Redesigning a minibinder against a Devosia hemerythrin domain

The target is a hemerythrin domain-containing protein from Devosia, and the sequence used here may be just one domain of it. The site is mostly helical, with a few loop residues at its margins, and mixes aliphatic, aromatic and charged side chains.

Target sequence: MIGDSTFKALNDCYLRLLSTCDALEAVADALPGPVAADHCRALASATLGIVAETHKIEEQVLLPALAASTRQELRLVAERLRQEHAFDSLTAMEIDDALGSLADGRPSLSADAIGYLLRSFFESVRRHVHAEQDLILLISNENSSGRHHH

The starting binder has 74 residues: MSLLELLLRRMEDYYEELDILIYGYYAIAKSGKDNPDRKKLLKKRLKILSKQYQFFAELVEVALEKEEEEEEEQ

The two are predicted to dock like this:
């Protein structure tokens, strides 16, 4: 956890995103059993919303901090993170389609394939959140440690 | 955690994402149903993930070169 208020809103987004991943996992675990249509639709909407909100705040706070770094590697990571946002948006759309098809009672994929799609998404998001949290800690510690270590 | 360790972890993360994606592709193939929209999306994800892996591998090379330059200056 970061003690810097600069990233508080972003860390709050990460907690909500991880909670959404837990809900997606519960759906995947229930398959091929039934899942309530209203739940699938609500979860799809919540997933798209929190992904978009997290990307917006990352672009307002995290990416400028990386782009301002004196280390070239961190500046290059900032450019790559925009591509990760496009990837996350694409996979969130796949989740929206999959949950919608379950809610409509007309899935074009088997329950097994939908389960793998869901797991691919929430495991990817969990790993990306943890990596971004590590990156934030790296930036925060280097700034603070540099002032305290001679 | 050092920047080098962070970059190596990102490479490992993308490798694990590729592994899960491959299982999803096998599940579609084993179903016997041709789903060209899902195959197209899996192909796009595979392309993006492999490029992300390559990108971080190149950053590891840069980090190692800077480490070598610092040792030579001592």
């Amino acid at each position: 956890m970061i003690g810097d208020s600069t990233f508080k809103a972003l860390n709050d987004c990460y907690l909500r995103l991880l909670s959404t991943c837990d809900a997606l996992e519960a759906v995947a675990d229930a398959l091929p059993g039934p899942v309530a249509a209203d739940h699938c639709r609500a979860l799809a909407s919540a997933t798209l919303g929190i992904v978009a909100e997290t990307h917006k705040i990352e672009e307002q706070v995290l990416l400028p901090a990386l782009a301002a770094s004196t280390r070239q590697e961190l500046r290059l990571v900032a450019e790559r993170l925009r591509q990760e946002h496009a990837f996350d948006s694409l996979t969130a759309m796949e989740i929206d389609d999959a949950l919608g098809s379950l809610a409509d009672g007309r899935p074009s994929l088997s329950a097994d394939a939908i389960g793998y799609l869901l797991r691919s998404f929430f495991e990817s998001v969990r790993r990306h959140v943890h990596a971004e949290q590590d990156l934030i800690l790296l930036i925060s510690n280097e700034n603070s440690s540099g002032r305290h270590h001679h | 955690m050092s920047l080098l360790e962070l970059l190596l972890r990102r490479m490992e993360d993308y490798y694990e994402e590729l592994d899960i994606l491959i299982y999803g592709y096998y599940a579609i193939a084993k179903s016997g149903k041709d789903n060209p929209d899902r195959k197209k999306l899996l192909k796009k994800r595979l392309k993006i993930l492999s490029k992300q892996y390559q990108f971080f591998a190149e950053l590891v090379e840069v980090a190692l070169e800077k480490e070598e330059e610092e040792e030579e200056e001592q």

All structures and binding effects here come from computation, and none is a laboratory measurement. Each round changes the parent sequence, meaning the best binder so far, and is judged against it. The starting binder has no reliably predicted position on the target.

Round 1. The variant with L3->A, K44->L and L59->I should bind the target less tightly than the parent sequence. The changes trim a leucine in the binder's first helix and, in its second, remove a positive charge and move a side-chain branch closer to the backbone. Neither version docks convincingly, so contacts cannot explain the decline. The parent sequence stays.

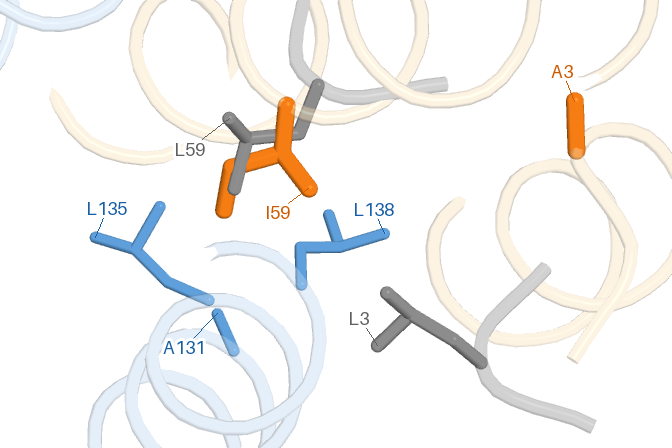
L59->I and L3->A, with the old binder laid onto the new pose and target A131, L135 and L138 drawn; in all close-ups the old side chain is gray, the new one orange and the target's residues blue. These views use one predicted model apiece and draw its polar contacts as dashes; the text follows the consensus of the predictions, so the two can differ.

Round 2. For A27->W, the prediction is a neutral change. It puts a large aromatic ring in place of a methyl group in the first helix, yet the binder's placement remains uncertain. Added hydrophobic bulk is apparently not enough here, and the alanine stays.

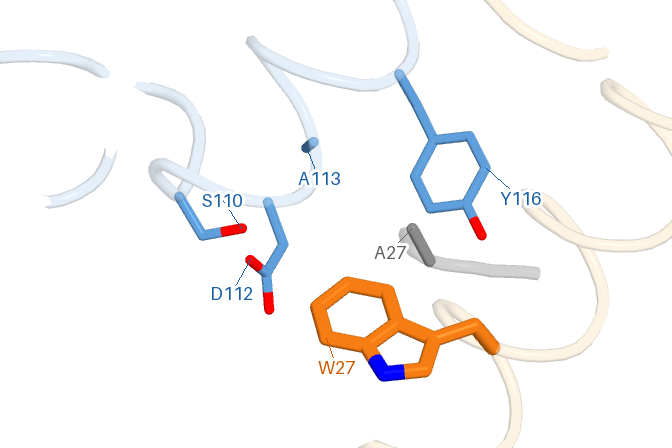
A27->W, shown with target S110, D112, A113 and Y116.

Round 3. With R9->K, Y14->F and F55->H together, predicted binding moves downward. The first helix loses a guanidinium group and a hydroxyl, while the second gets a smaller, more polar ring. There is still no dependable binding geometry from which to read a cause, and all three changes are dropped.

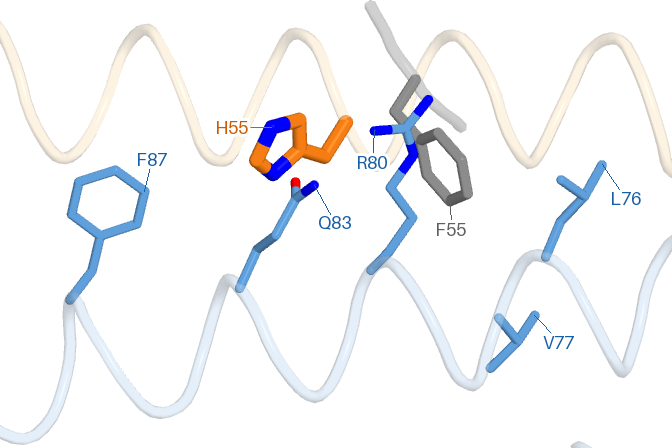
F55->H, shown with target L76, V77, R80, Q83 and F87.

Round 4. Think of L6->W as a large upgrade to predicted binding. The binder now settles into a defined position, with the tryptophan near the start of its first helix resting against target V77, A131, D134 and L135. It also hydrogen bonds to the backbone of target A131. An indole offers a broad nonpolar face and an NH donor, where leucine has less surface and no side-chain donor, and that combination probably anchors the helix. This variant becomes the parent sequence.

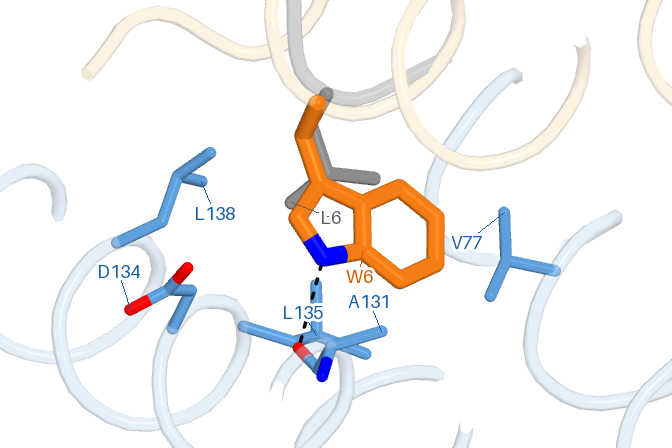
L6->W, shown with target V77, A131, D134, L135 and L138.

Round 5. When W6->A, D13->E and V62->F are introduced, predicted binding declines sharply. In the parent sequence, binder W6 sits in its nonpolar patch, D13 lies against target R127, and V62 meets target E73. The variant loses its defined placement altogether. Removing the indole is the likeliest cause, since leucine also fails to settle the binder, but the other two changes may contribute. None is kept.

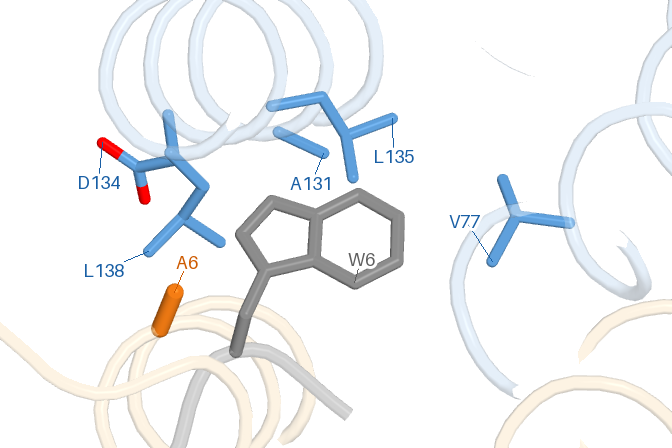
W6->A, shown with target V77, A131, D134, L135 and L138.

Round 6. Set against the parent sequence, E17->Y, R38->S and E70->R come out about equivalent in predicted binding. Binder E17 gives up a salt bridge with target R127 and a hydrogen bond to target S124, while the tyrosine lies against target F87 and S124. Serine at 38 loses the arginine's contact with target Y116. Position 70, previously without a lasting contact, brings a positive charge near target R71, and binder E16 picks up contact with target R127. Gains and losses may be cancelling, and the parent sequence stays.

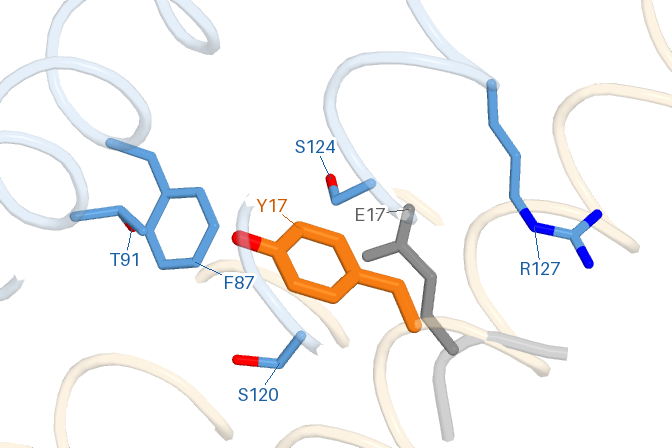
E17->Y, shown with target F87, T91, S120, S124 and R127.

Round 7. The I20->V variant should bind about as well as the parent sequence. The isoleucine, in the first helix, only grazes target Y116 and R127, and the valine grazes just Y116. Removing one carbon from such a peripheral side chain probably costs little. The change is not carried forward.

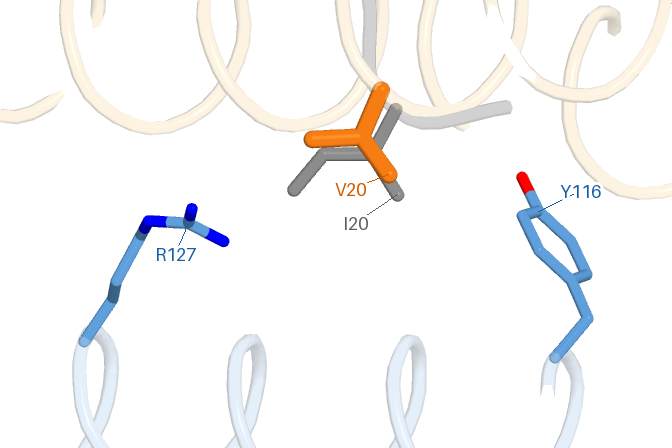
I20->V, shown with target Y116 and R127.

Round 8. R45->I amounts to a predicted setback. The arginine reaches from the second helix to form a salt bridge with target E94, whereas the shorter, uncharged isoleucine holds no contact. The whole binder also shifts. Its L3 leaves target R71, its R38 leaves target Y116, and its E17 trades the salt bridge with target R127 for a hydrogen bond to target S120. Binder E16 and I20 gain contacts with target R127 and R119, respectively. A long polar side chain seems to help seat this helix, and R45 stays.

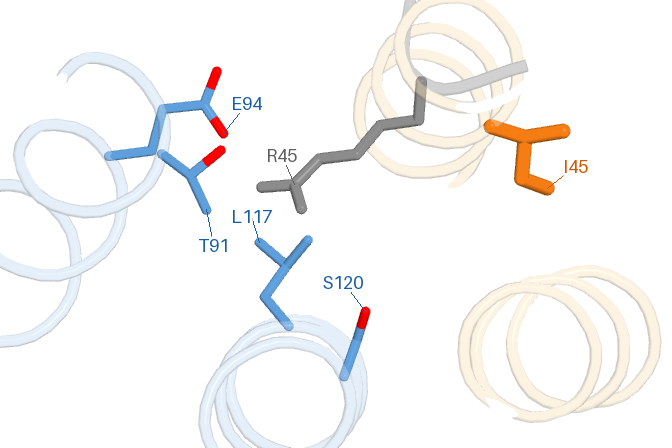
R45->I, shown with target T91, E94, L117 and S120.

Round 9. For R38->L, the direction of predicted binding is upward. Both side chains lie against target Y116 from the early part of the second helix, but leucine may suit the ring better because it supplies nonpolar surface with no charge to accommodate. Nearby, binder N35 gains a hydrogen bond to target S110. Binder R45 moves onto target Y116 and gives up target E94, so that particular salt bridge looks dispensable. L38 joins W6 in the parent sequence.

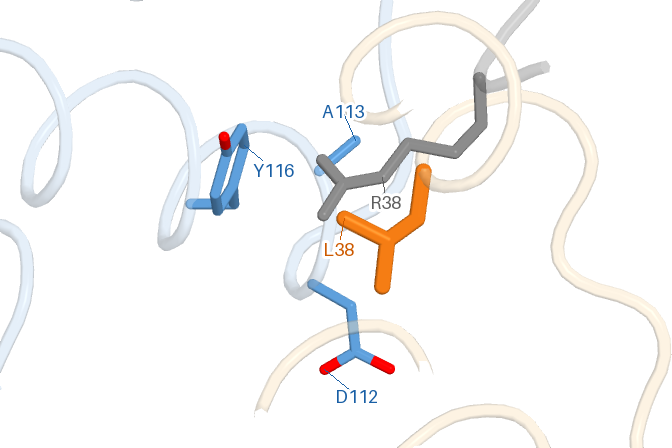
R38->L, shown with target D112, A113 and Y116.

Round 10. Count R10->Q as a downgrade to modelled binding. The arginine, one turn from the binder's W6, pairs with target E84 and lies against target A131, while glutamine merely brushes A131. Salt bridges from binder R9 to target D134 and from binder E16 to target R127 also disappear. New contacts, from binder Y14 to target R127 and binder K66 to target E73, do not appear to compensate. The arginine's reach and charge probably both help, and it is retained.

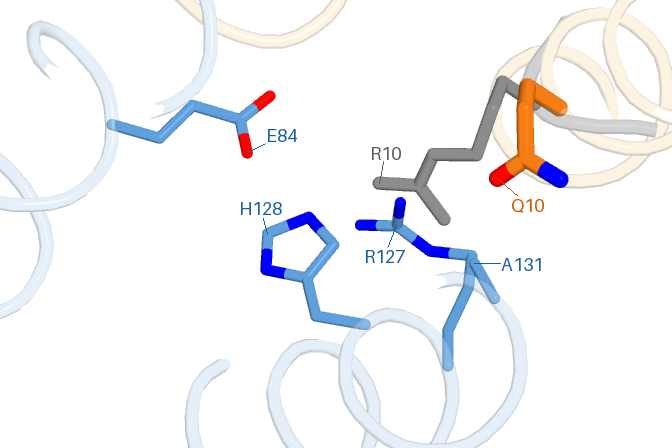
R10->Q, shown with target E84, R127, H128 and A131.

Round 11. When I48->A goes into the parent sequence, predicted binding declines. This second-helix position touches target F87 either way, but a methyl group can cover much less of an aromatic ring, which is a plausible reason for the loss. Binder R9 also loses its packing against target D134, and binder R45 comes away from target Y116. The change is dropped.

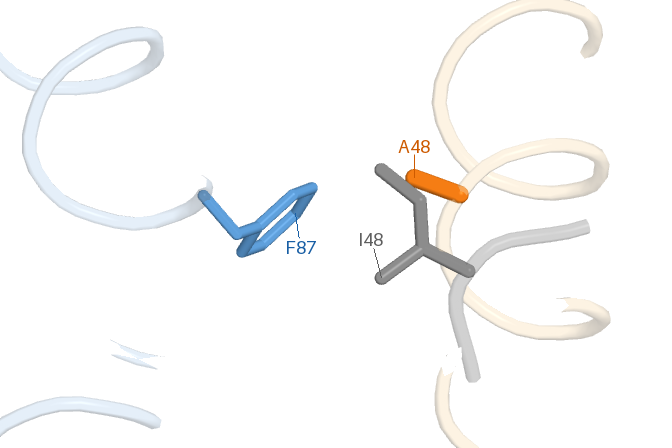
I48->A, shown with target F87.

Round 12. D13->S, E16->D and L21->I versus the parent sequence: weaker, by prediction. All three lie in the first helix. Position 13 still touches target R127 but loses its negative charge, and the shorter acid at 16 touches R127 without the former salt bridge. Position 21 stays at the fringe of target Y116. Binder I20 gains contact with target E123, while binder R9 and R10 lose packing against target D134 and A131. Poorer charge pairing around target R127 could be responsible, though no single change is isolated. None is kept.

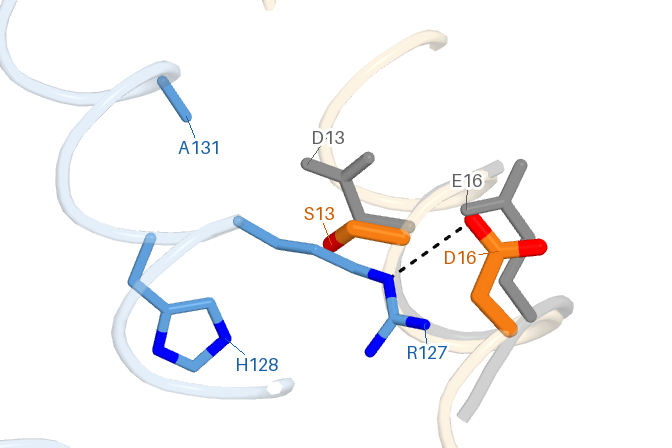
D13->S and E16->D, shown with target R127, H128 and A131.

Round 13. The L7->F variant should bind less tightly than the parent sequence. The leucine only skims target V77, while phenylalanine presses against target E73 and V77. The binder also gains contacts from R45 to target E94, Q52 to target E84 and K66 to target Q72. However, its W6 and R9 both lose packing against target D134. One reading is that the larger ring disturbs the neighbouring tryptophan, outweighing the added contacts. L7 stays.

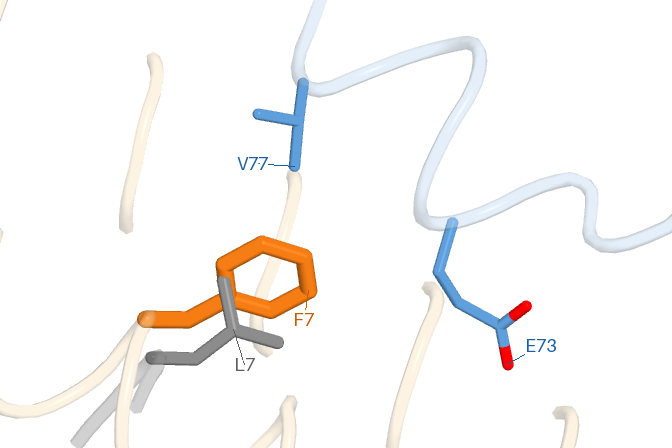
L7->F, shown with target E73 and V77.

Round 14. For L3->F, the prediction is a major setback. Leucine fits against target R71, E73 and L74, while phenylalanine keeps E73 and L74 but exchanges R71 for V77. Binder R45 regains its salt bridge with target E94, and binder R9 loses packing against target D134. The rigid ring may fit poorly so near the patch used by binder W6, but these modest contact differences do not explain the size of the drop. The leucine is retained.

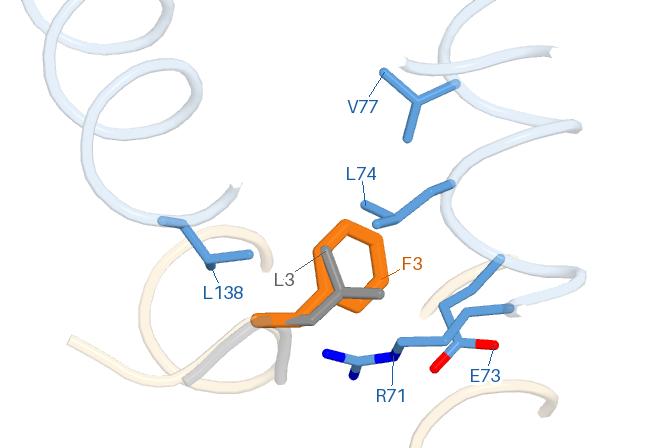
L3->F, shown with target R71, E73, L74, V77 and L138.

Round 15. With I20->K, L21->Y and F56->V, predicted binding heads downward. The two first-helix positions go from glancing contacts to firmer ones, as lysine pairs with target E123 and tyrosine meets target Y116 and S120. In the second helix, valine loses the phenylalanine's contact with target R80. Binder E16 also loses its salt bridge with target R127, N35 its hydrogen bond to target D112, and R9 its packing against target D134. The losses seem to outweigh the gains, but blame cannot be assigned to one change. The parent sequence stays.

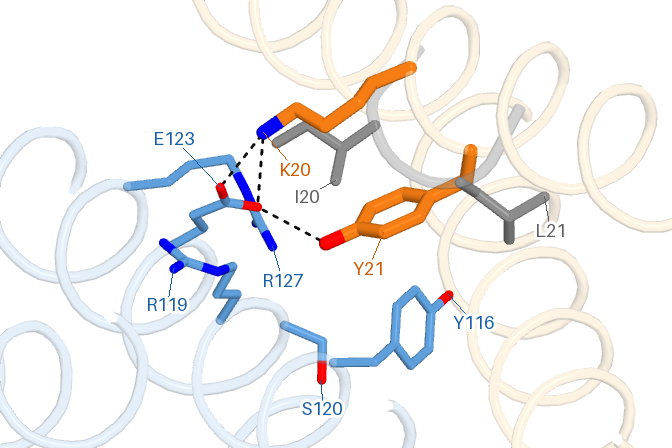
L21->Y and I20->K, shown with target Y116, R119, S120, E123 and R127.

Round 16. Think of I48->F as an upgrade to predicted binding. The ring keeps contact with target F87 and extends to target E84. With alanine below isoleucine and phenylalanine above it, this position appears to reward greater nonpolar coverage. Binder Y14 gains a hydrogen bond to target H128, and binder R45 now lies against target S120 and hydrogen bonds to target S124. The gain comes despite lost salt bridges from binder R10 to target E84 and binder E17 to target R127. F48 enters the parent sequence.

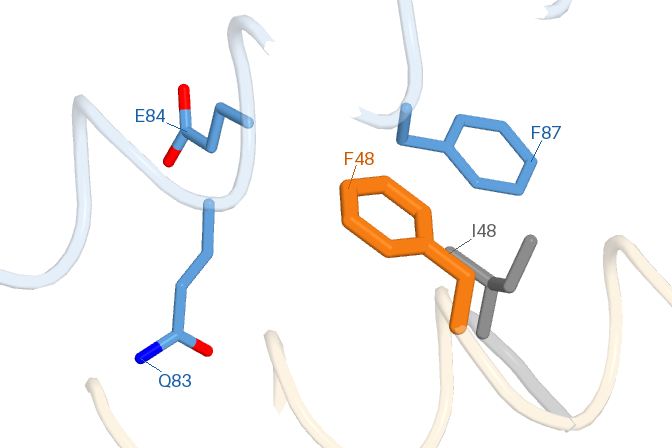
I48->F, shown with target Q83, E84 and F87.

Round 17. When S2->T, G24->K and V62->M are introduced, predicted binding improves. Position 2, just before the first helix, brushes target L138 as either residue, and the new lysine makes light contact with target Y116 where glycine had none. In the second helix, valine touches only target E73, while the longer, flexible methionine spreads across target Q72, E73 and L76. Binder E17 recovers its salt bridge with target R127, though binder R10 and Y14 lose hydrogen bonds to target H128. Methionine's reach may help, as may replacing a glycine within a helix, but the effects cannot be separated. All three changes are kept.

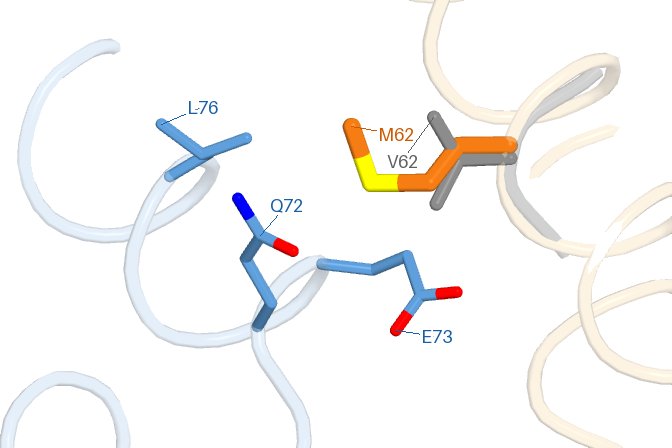
V62->M, shown with target Q72, E73 and L76.

The best design overall carries S2->T, L6->W, G24->K, R38->L, I48->F and V62->M. It is predicted to bind far better than the starting binder, with a confidently modelled interface.

Final sequence: MTLLEWLLRRMEDYYEELDILIYKYYAIAKSGKDNPDLKKLLKKRLKFLSKQYQFFAELVEMALEKEEEEEEEQ

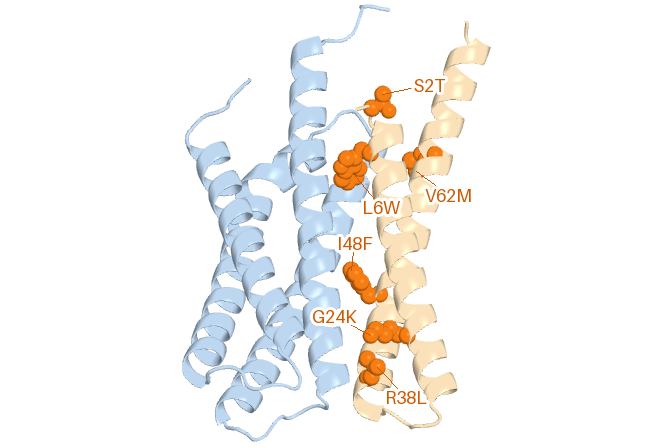
The whole final complex, with the target pale blue, the binder pale orange and side chains that differ from the start as orange spheres.

What the predictions favor most clearly is tryptophan at binder position 6, covering target V77, A131 and L135 and hydrogen bonding to the A131 backbone. Beside it, they prefer leucine to phenylalanine at binder positions 3 and 7. Along the second helix, they favor leucine at 38 against target A113 and Y116, and phenylalanine at 48 against target E84 and F87. In the final model, binder L41 and L42 add to the packing around target Y116, while binder F55, L59 and M62 line target L76, though none of these is tested alone.

The predictions also favor long arginines at binder positions 10 and 45, even though their partners vary between models. The final polar contacts include binder E17 with target R127, N35 with target S110, K44 with target E94, Q52 with target R80 and E84, and K66 with target Q72 and E73. The moves to avoid, by these predictions, are shrinking the side chains at binder positions 6 and 48, replacing those arginines with shorter neutral residues, and crowding the tryptophan with more aromatic rings.